# Replacements in a nanobody against a DUF448 protein

A leucine on a target helix, ringed by nanobody side chains and followed a turn later by two arginines, marks this binding site. The target is a DUF448 domain-containing protein from Arsenicicoccus cauae.

Target sequence: MGQSGPATTASSSAPGPSRTCVGCRGVGDRAALLRVVAEPDERGSLHVVPDPRRRRAGRGAWLHPDPACLDLAVRRKAFGRALRAEVTTDVAALRAWVESEHDRS

Starting nanobody: QVQLVESGGGLVQAGGSLRLSCAASGSFSSPIYMGWYRQAPGKQRELVAVISGDGIIAYADSVEGRSTISSDNAKNTVYLQLSSLKPEDTAVYYCNARFRDSGNPGTTYDYWGQGTQVTVSS

Backbone model:
């Protein structure tokens, strides 16, 4: 329910730049998609992290901020391909962000 | 316009099984994905399972090994088989689907069903 979100939007590709979601492979307005990047942890392992302010350096990928698109992206192994990086399969931080954002909207 | 209609919920004893169905109707192309979320009282809504149009399947950890999602593409229907049910599985289960816009195939829309109650008694 709820904000839940039947964001049935009239959003077409027209008013701004568009990007393809790496989870569902649908096109969406960049403004509505979450940018993600690969970042090293203390031990040098690359993790996919959310970049909602679009300030993190490096190559980015784009994801609808919902759990379905996240889990499809994980199953497709899409983050490594899109980021051109060997990222870990541990997306716990990204999941926590996505679940928090999805619940609000 | 798309409508999603869930069925198959109800009351079941712990250890039992249920099969939920979600049929999509209306004017649409093939779904990009269909899946299930659930929300227990006092908890956040959580993804249970999703299947994409090209056959990629993901399950939440909480139901992996106890659930199976499948689709009948000819009927635009998705099924969720839940087994070894626990009282913790008690929730309203919602069907969710993403479809391409018929006029602009790069654009997608999400749709939600109204939910079906699953109650697992101990």
């Amino acid at each position: 329910m709820g904000q839940s979100g039947p964001a049935t939007t009239a959003s077409s590709s027209a008013p701004g730049p568009s990007r393809t979601c790496v989870g569902c492979r649908g096109v969406g307005d960049r403004a509505a998609l979450l940018r993600v990047v690969a970042e090293p942890d203390e031990r040098g392992s690359l993790h996919v992290v959310p970049d909602p302010r679009r300030r993190r350096a490096g190559r980015g990928a784009w994801l609808h901020p919902d759990p379905a698109c996240l889990d499809l992206a994980v199953r497709r192994k899409a983050f490594g391909r899109a980021l051109r990086a060997e990222v870990t399969t541990d997306v716990a931080a990204l999941r926590a962000w996505v679940e928090s954002e999805h619940d609000r909207s | 316009q798309v409508q999603l209609v869930e069925s198959g919920g109800g009351l079941v004893q712990a250890g039992g099984s249920l099969r939920l169905s979600c049929a999509a109707s209306g004017s649409f192309s093939s779904p990009i994905y269909m899946g299930w979320y659930r929300q227990a009282p006092g908890k956040q809504r959580e993804l249970v399972a999703v299947i994409s149009g090209d056959g990629i399947i993901a399950y939440a950890d909480s139901v992996e090994g106890r659930s199976t999602i499948s689709s009948d593409n000819a009927k635009n229907t998705v099924y969720l088989q839940l087994s070894s049910l626990k009282p913790e599985d008690t929730a309203v289960y919602y069907c969710n689907a993403r479809f391409r816009d018929s006029g602009n195939p790069g654009t997608t829309y999400d749709y939600w069903g109204q939910g079906t109650q699953v109650t697992v008694s101990s």

All structures and outcomes here come from computation, and none is measured. Numbering runs sequentially along each chain, not by an antibody scheme. Each candidate is compared with the template, the best design so far. Replacements are always in the binder, whose variable loops are CDR1, CDR2 and CDR3.

## p.Asp54Lys

Asp54 in CDR2 forms a salt bridge with target Arg76. What happens when its charge is reversed?

Prediction: A large loss, with no reliable binding pose. Lysine probably turns an attraction into a repulsion.

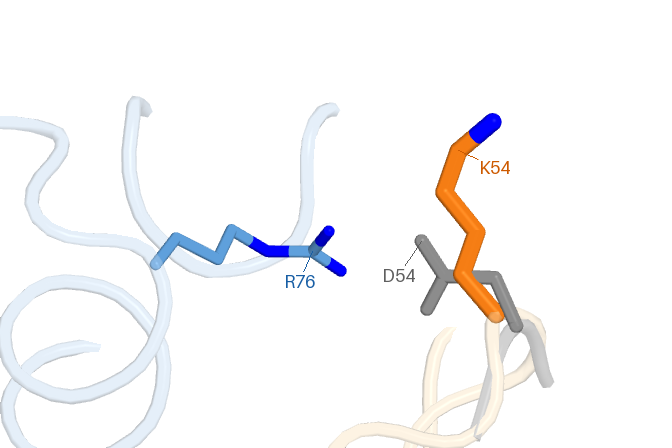
p.Asp54Lys laid onto the template's pose beside Arg76, with the old side chain gray, the new one orange and target residues blue. Each close-up shows one of several predicted models, with close polar atoms joined by dashes; a bond that most other predictions lack is treated as absent in the text.

## p.Asp54Asn

How does an uncharged residue of similar shape fare in place of the same Asp54?

Prediction: It is strongly deleterious, and again no convincing complex forms. Together, the two candidates suggest that target Arg76 needs a negative partner.

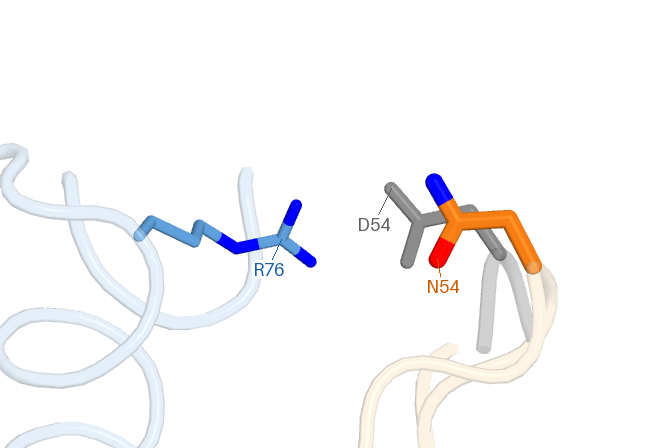
p.Asp54Asn laid onto the template's pose, with target Arg76.

## p.Arg100Gln

Arg100 in CDR3 has no consistent target contact. What does glutamine do here?

Prediction: This is a better predicted binder and becomes the template. Gln100 hydrogen-bonds to the backbone of target Val27. Shedding a positive charge may also suit this arginine-rich target.

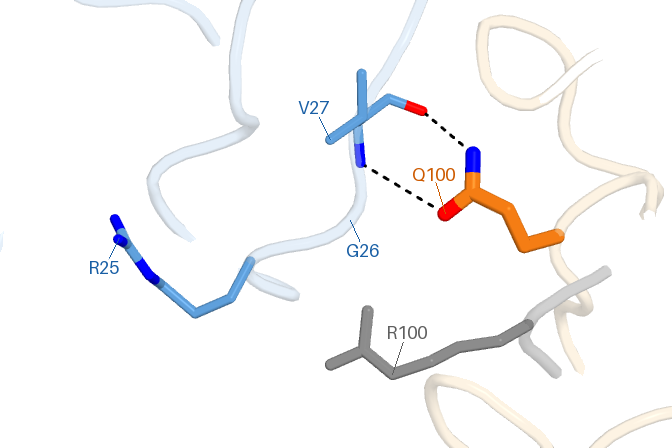
p.Arg100Gln with target Arg25, Gly26 and Val27.

## p.Val50Ile and p.Ile57Asn

In CDR2, Val50 rests on target Ala68 and Leu72, while Ile57 grazes target Arg75. How does this pair fare?

Prediction: The pair is deleterious. Ile50 keeps both partners and the Asn57 backbone hydrogen-bonds to Arg75, but binder Tyr37 loses its contact with target Pro67 and its hydrogen bond to the Ala68 backbone. Added bulk may shift the helix, though neither replacement is tested alone.

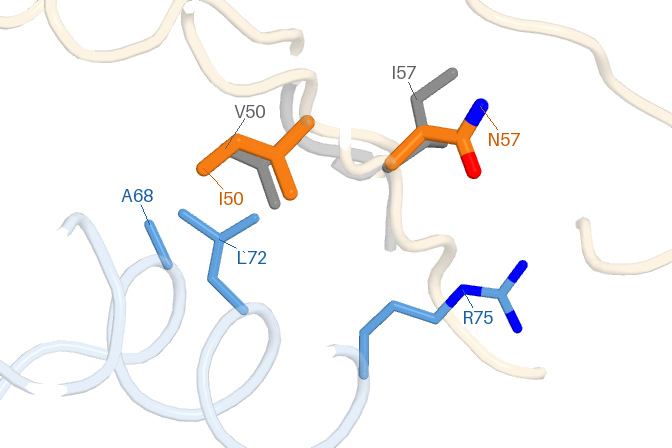
p.Val50Ile and p.Ile57Asn with target Ala68, Leu72 and Arg75.

## p.Ile57Pro

What follows when proline replaces Ile57, which only brushes target Arg75?

Prediction: A loss. The Pro57 backbone hydrogen-bonds to Arg75 and binder Ser52 to target Arg76, but binder Tyr37 gives up the same two contacts and Ile56 leaves target Leu72. Proline may reshape CDR2 at the expense of packing.

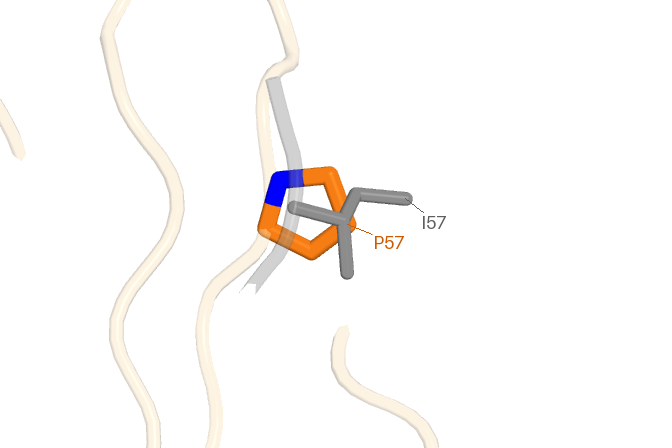
p.Ile57Pro, with no target residue near enough to draw.

## p.Val50Tyr

Val50 sits against target Ala68 and Leu72. What is the effect of an aromatic ring?

Prediction: It is severely damaging, leaving no dependable pose. Tyrosine is probably too large for the space against the helix.

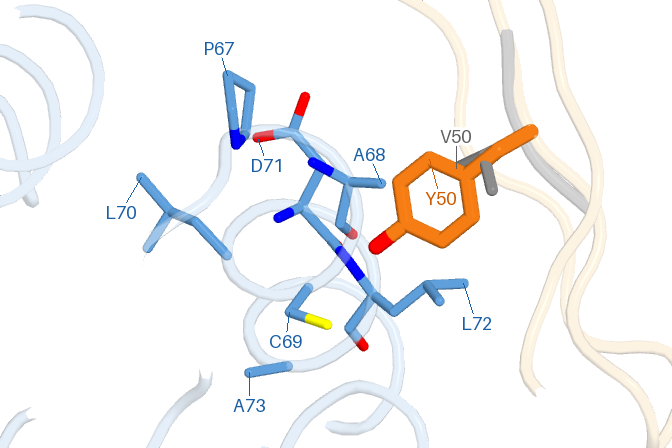
p.Val50Tyr laid onto the template's pose, with target residues Pro67 through Ala73.

## p.Tyr33His and p.Gln100Arg

Tyr33 in CDR1 covers target Cys24, Ala68, Cys69 and Leu72, and Gln100 bonds to the target's Val27 backbone. What comes of changing both?

Prediction: A poorer predicted binder. His33 retains only Leu72, Arg100 merely skims Gly26 and Val27, and binder Tyr37 loses its hydrogen bond. The smaller ring probably covers too little, but restoring arginine also undoes an earlier gain, so the cost cannot be assigned to histidine alone.

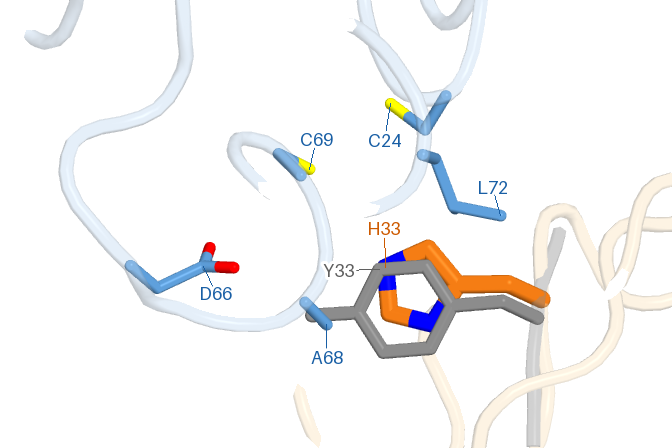
p.Tyr33His with target Cys24, Asp66, Ala68, Cys69 and Leu72.

## p.Ile56Lys

Ile56 in CDR2 lies against target Leu72 and Arg76. How does lysine compare?

Prediction: It is strongly deleterious. Lys56 keeps both contacts and adds target Arg75, while binder Ser52 bonds to Arg76. A positive charge beside two arginines likely outweighs the extra contact.

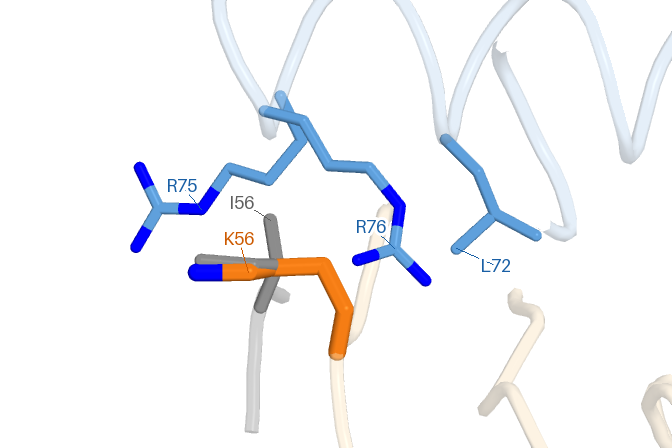
p.Ile56Lys with target Leu72, Arg75 and Arg76.

## p.Pro105Ser

Pro105 in CDR3 makes glancing contact with target Val27. What does serine change?

Prediction: The replacement is beneficial and enters the template. Ser105 only brushes target Asp29, while binder Gln100 now packs against Val27 and Tyr33 loses target Cys69. A more flexible loop may settle better, though the contacts offer no clear explanation.

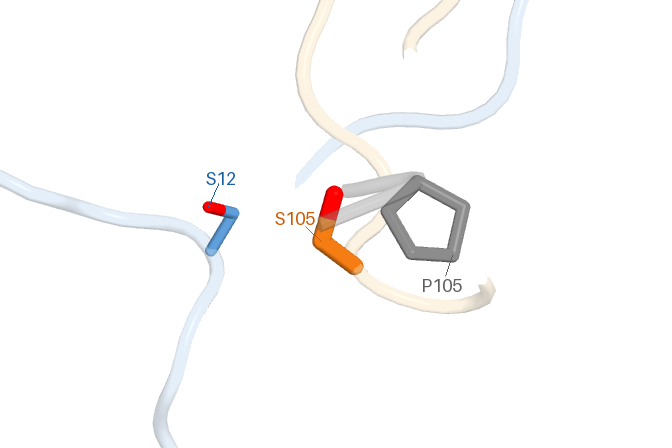
p.Pro105Ser with target Ser12.

## p.Ser52Lys

Ser52 in CDR2 touches target Leu72. How does a long, charged side chain fare?

Prediction: A large loss, without a credible pose. Lysine may crowd the helix and repel nearby target Arg76.

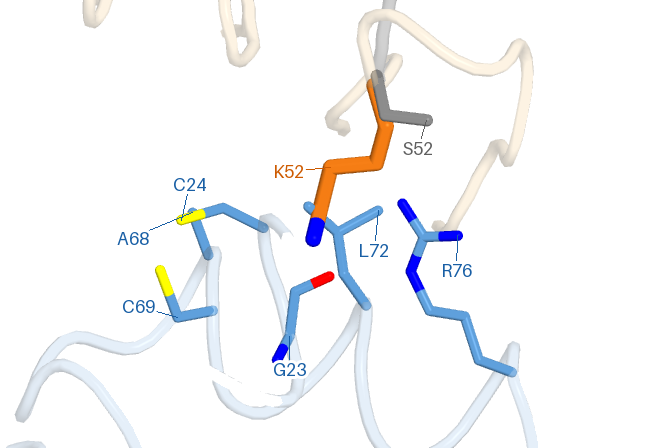
p.Ser52Lys laid onto the template's pose, with target Cys24, Leu72, Arg76 and their neighbors.

## p.Arg98Ser

Arg98 in CDR3 packs against and hydrogen-bonds to target His64, and forms a salt bridge with target Asp66. What if serine takes its place?

Prediction: The change is highly damaging, and no reliable pose remains. Serine presumably lacks both the reach and the charge for these partners.

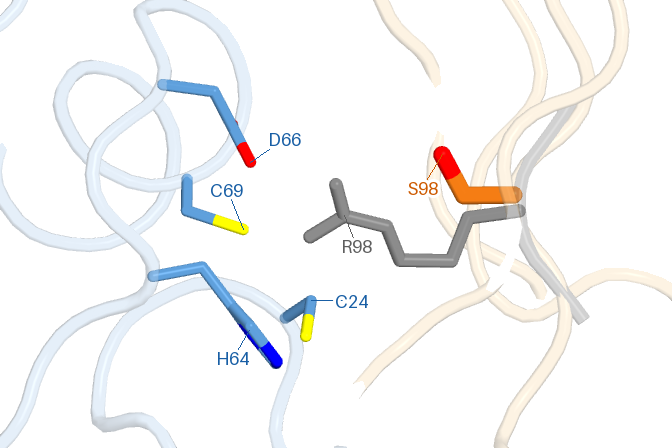
p.Arg98Ser laid onto the template's pose, with target Cys24, His64, Asp66 and Cys69.

## p.Tyr59His

Tyr59 in CDR2 lightly touches target Arg75. What does histidine do?

Prediction: It is neutral, and the template stands. His59 has no lasting contact, which fits a peripheral position. Binder Gln44 loses its hydrogen bond to target Asp103, and Arg98 its packing on target His64, at no evident cost.

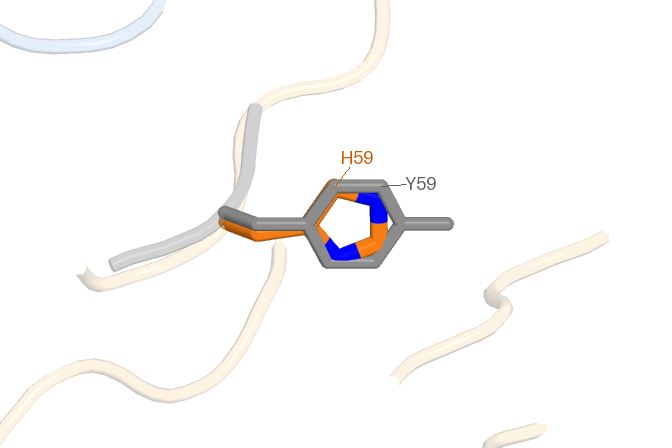
p.Tyr59His, with no target residue near enough to draw.

## p.Val50Leu

How does leucine compare with Val50 against target Ala68 and Leu72?

Prediction: It gives a poorer predicted binder. Leu50 keeps both contacts, but in the binder's framework Gln44 loses target Asp103 and Leu47 loses Ala68. Every larger residue tried here accompanies a loss, suggesting a snug fit for valine.

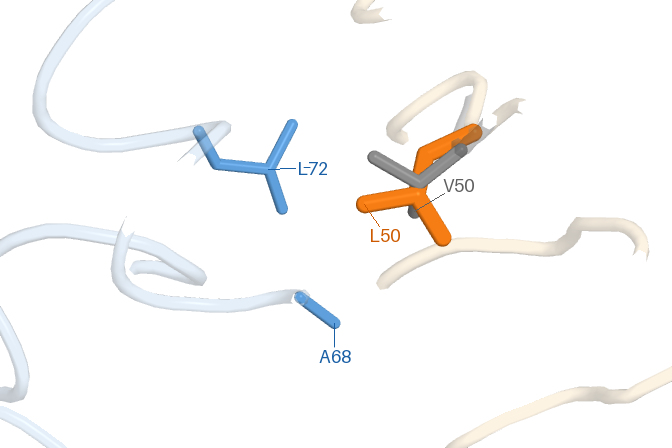
p.Val50Leu with target Ala68 and Leu72.

## p.Ser105Leu and p.Thr107Ala

In CDR3, Ser105 grazes target Asp29 and Thr107 grazes target Val27. What is the effect of two nonpolar replacements?

Prediction: The pair is tolerated but not kept. Leu105 has no consistent partner, and Ala107 skims target Ala10 and Val27. Binder Arg98 and Thr108 each lose an interaction with target His64. Both replaced side chains seem peripheral.

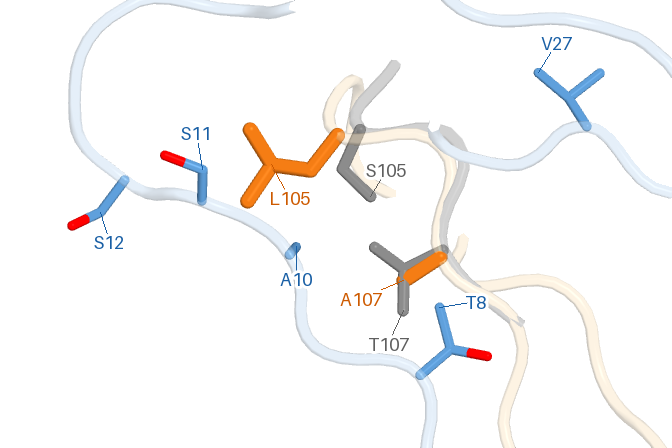
p.Ser105Leu and p.Thr107Ala with target Thr8, Ala10, Ser11, Ser12 and Val27.

## p.Thr108Ile

Thr108 in CDR3 hydrogen-bonds to target His64. How does isoleucine fare?

Prediction: It is deleterious. Ile108 packs against His64 without the hydrogen bond, and binder Gly106 loses its backbone bond to target Asp29. The hydroxyl may help position the loop.

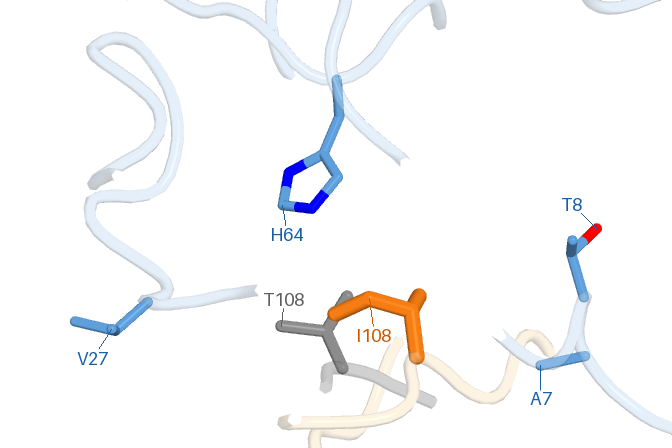
p.Thr108Ile with target Ala7, Thr8, Val27 and His64.

## p.Ile32Val and p.Asp110Ser

Ile32 in CDR1 rests on target Cys24. Asp110 in CDR3 has no steady partner, though it lies near target Asp66 in the starting design. What do two smaller residues do?

Prediction: Together they are advantageous and make the new template. Val32 keeps Cys24, Ser110 has no steady partner either, and binder Tyr33 regains target Cys69. Binder Thr108 now hydrogen-bonds to the target's Val27 backbone, while Gln100 loses Val27 and Gly106 loses Asp29. Relief of charge repulsion may help, but neither replacement is isolated.

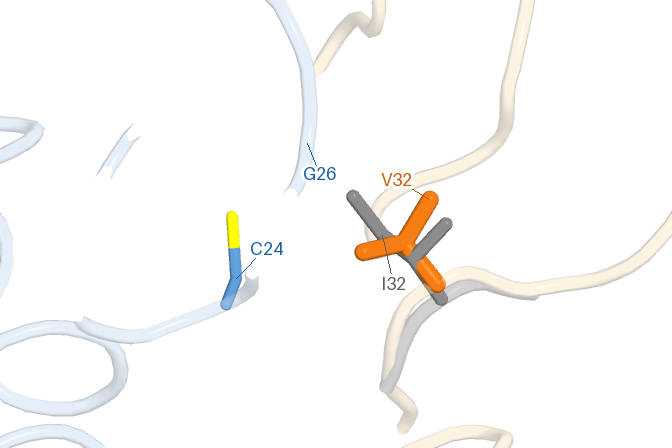
p.Ile32Val with target Cys24 and Gly26.

## p.Ala58Thr and p.Thr108Asn

Ala58 in CDR2 lies against target Asp71 and Arg75. Thr108 touches target Gly26 and bonds to the Val27 backbone. What follows when both change?

Prediction: A large loss, with no trustworthy pose. Thr58 may crowd the helix, or Asn108 may unsettle CDR3; their effects cannot be separated.

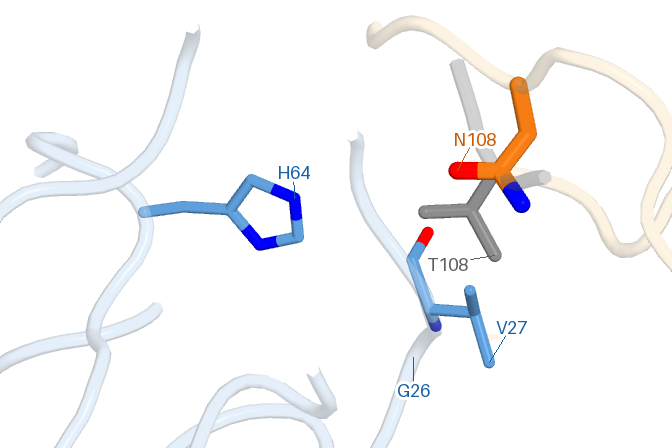
p.Thr108Asn laid onto the template's pose, with target Gly26, Val27 and His64.

## p.Arg98Tyr

Arg98 engages target His64 and Asp66. What does tyrosine do in its place?

Prediction: This is a much poorer predicted binder, and it docks differently. Tyr98 touches target Pro40 and Leu46 and bonds to the Gly44 backbone. As with serine, losing the salt bridge probably undermines the original pose.

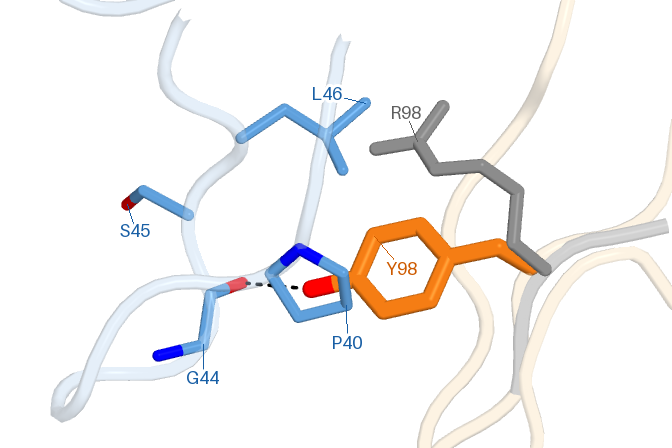
p.Arg98Tyr, with the old binder laid onto the new pose beside target Pro40, Gly44, Ser45 and Leu46.

## What this target wants

The best design carries p.Ile32Val, p.Arg100Gln, p.Pro105Ser and p.Asp110Ser. It is a far better predicted binder than the starting nanobody, with a confidently modelled interface.

Final nanobody: QVQLVESGGGLVQAGGSLRLSCAASGSFSSPVYMGWYRQAPGKQRELVAVISGDGIIAYADSVEGRSTISSDNAKNTVYLQLSSLKPEDTAVYYCNARFQDSGNSGTTYSYWGQGTQVTVSS

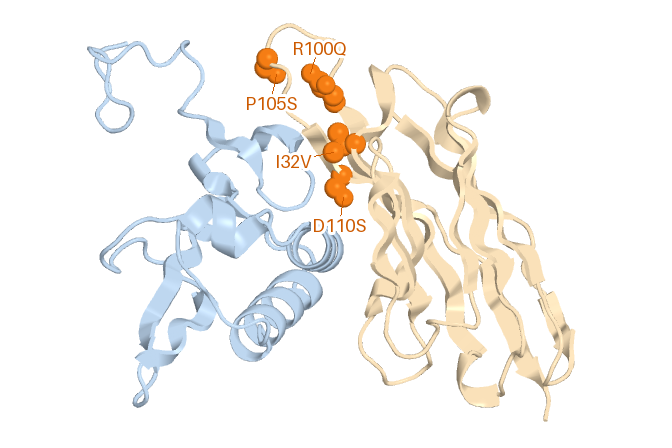
The final complex, with the target pale blue, the binder pale orange and side chains that differ from the start as orange spheres.

The predictions favor two charged anchors on the binder: acidic Asp54 facing target Arg76, and Arg98 reaching target His64 and Asp66. Between them, the helix bearing target Ala68 and Leu72 suits close packing by aromatic Tyr33, compact Val50 and Ser52, and nonpolar Ile56. Binder Ala58 and framework Tyr37 and Leu47 extend that surface.

In CDR3, the predictions favor threonine at 108, beside the target strand at Val27, and uncharged residues at 100 and, less certainly, 110. Binder positions 59, 105 and 107 appear more permissive, although serine is preferred to proline at 105.

The changes to avoid are removing either salt bridge, placing lysine in CDR2 near the target's arginines, enlarging Val50 and putting proline at 57. Extra contacts bring no predicted gain when the charge or fit is poor.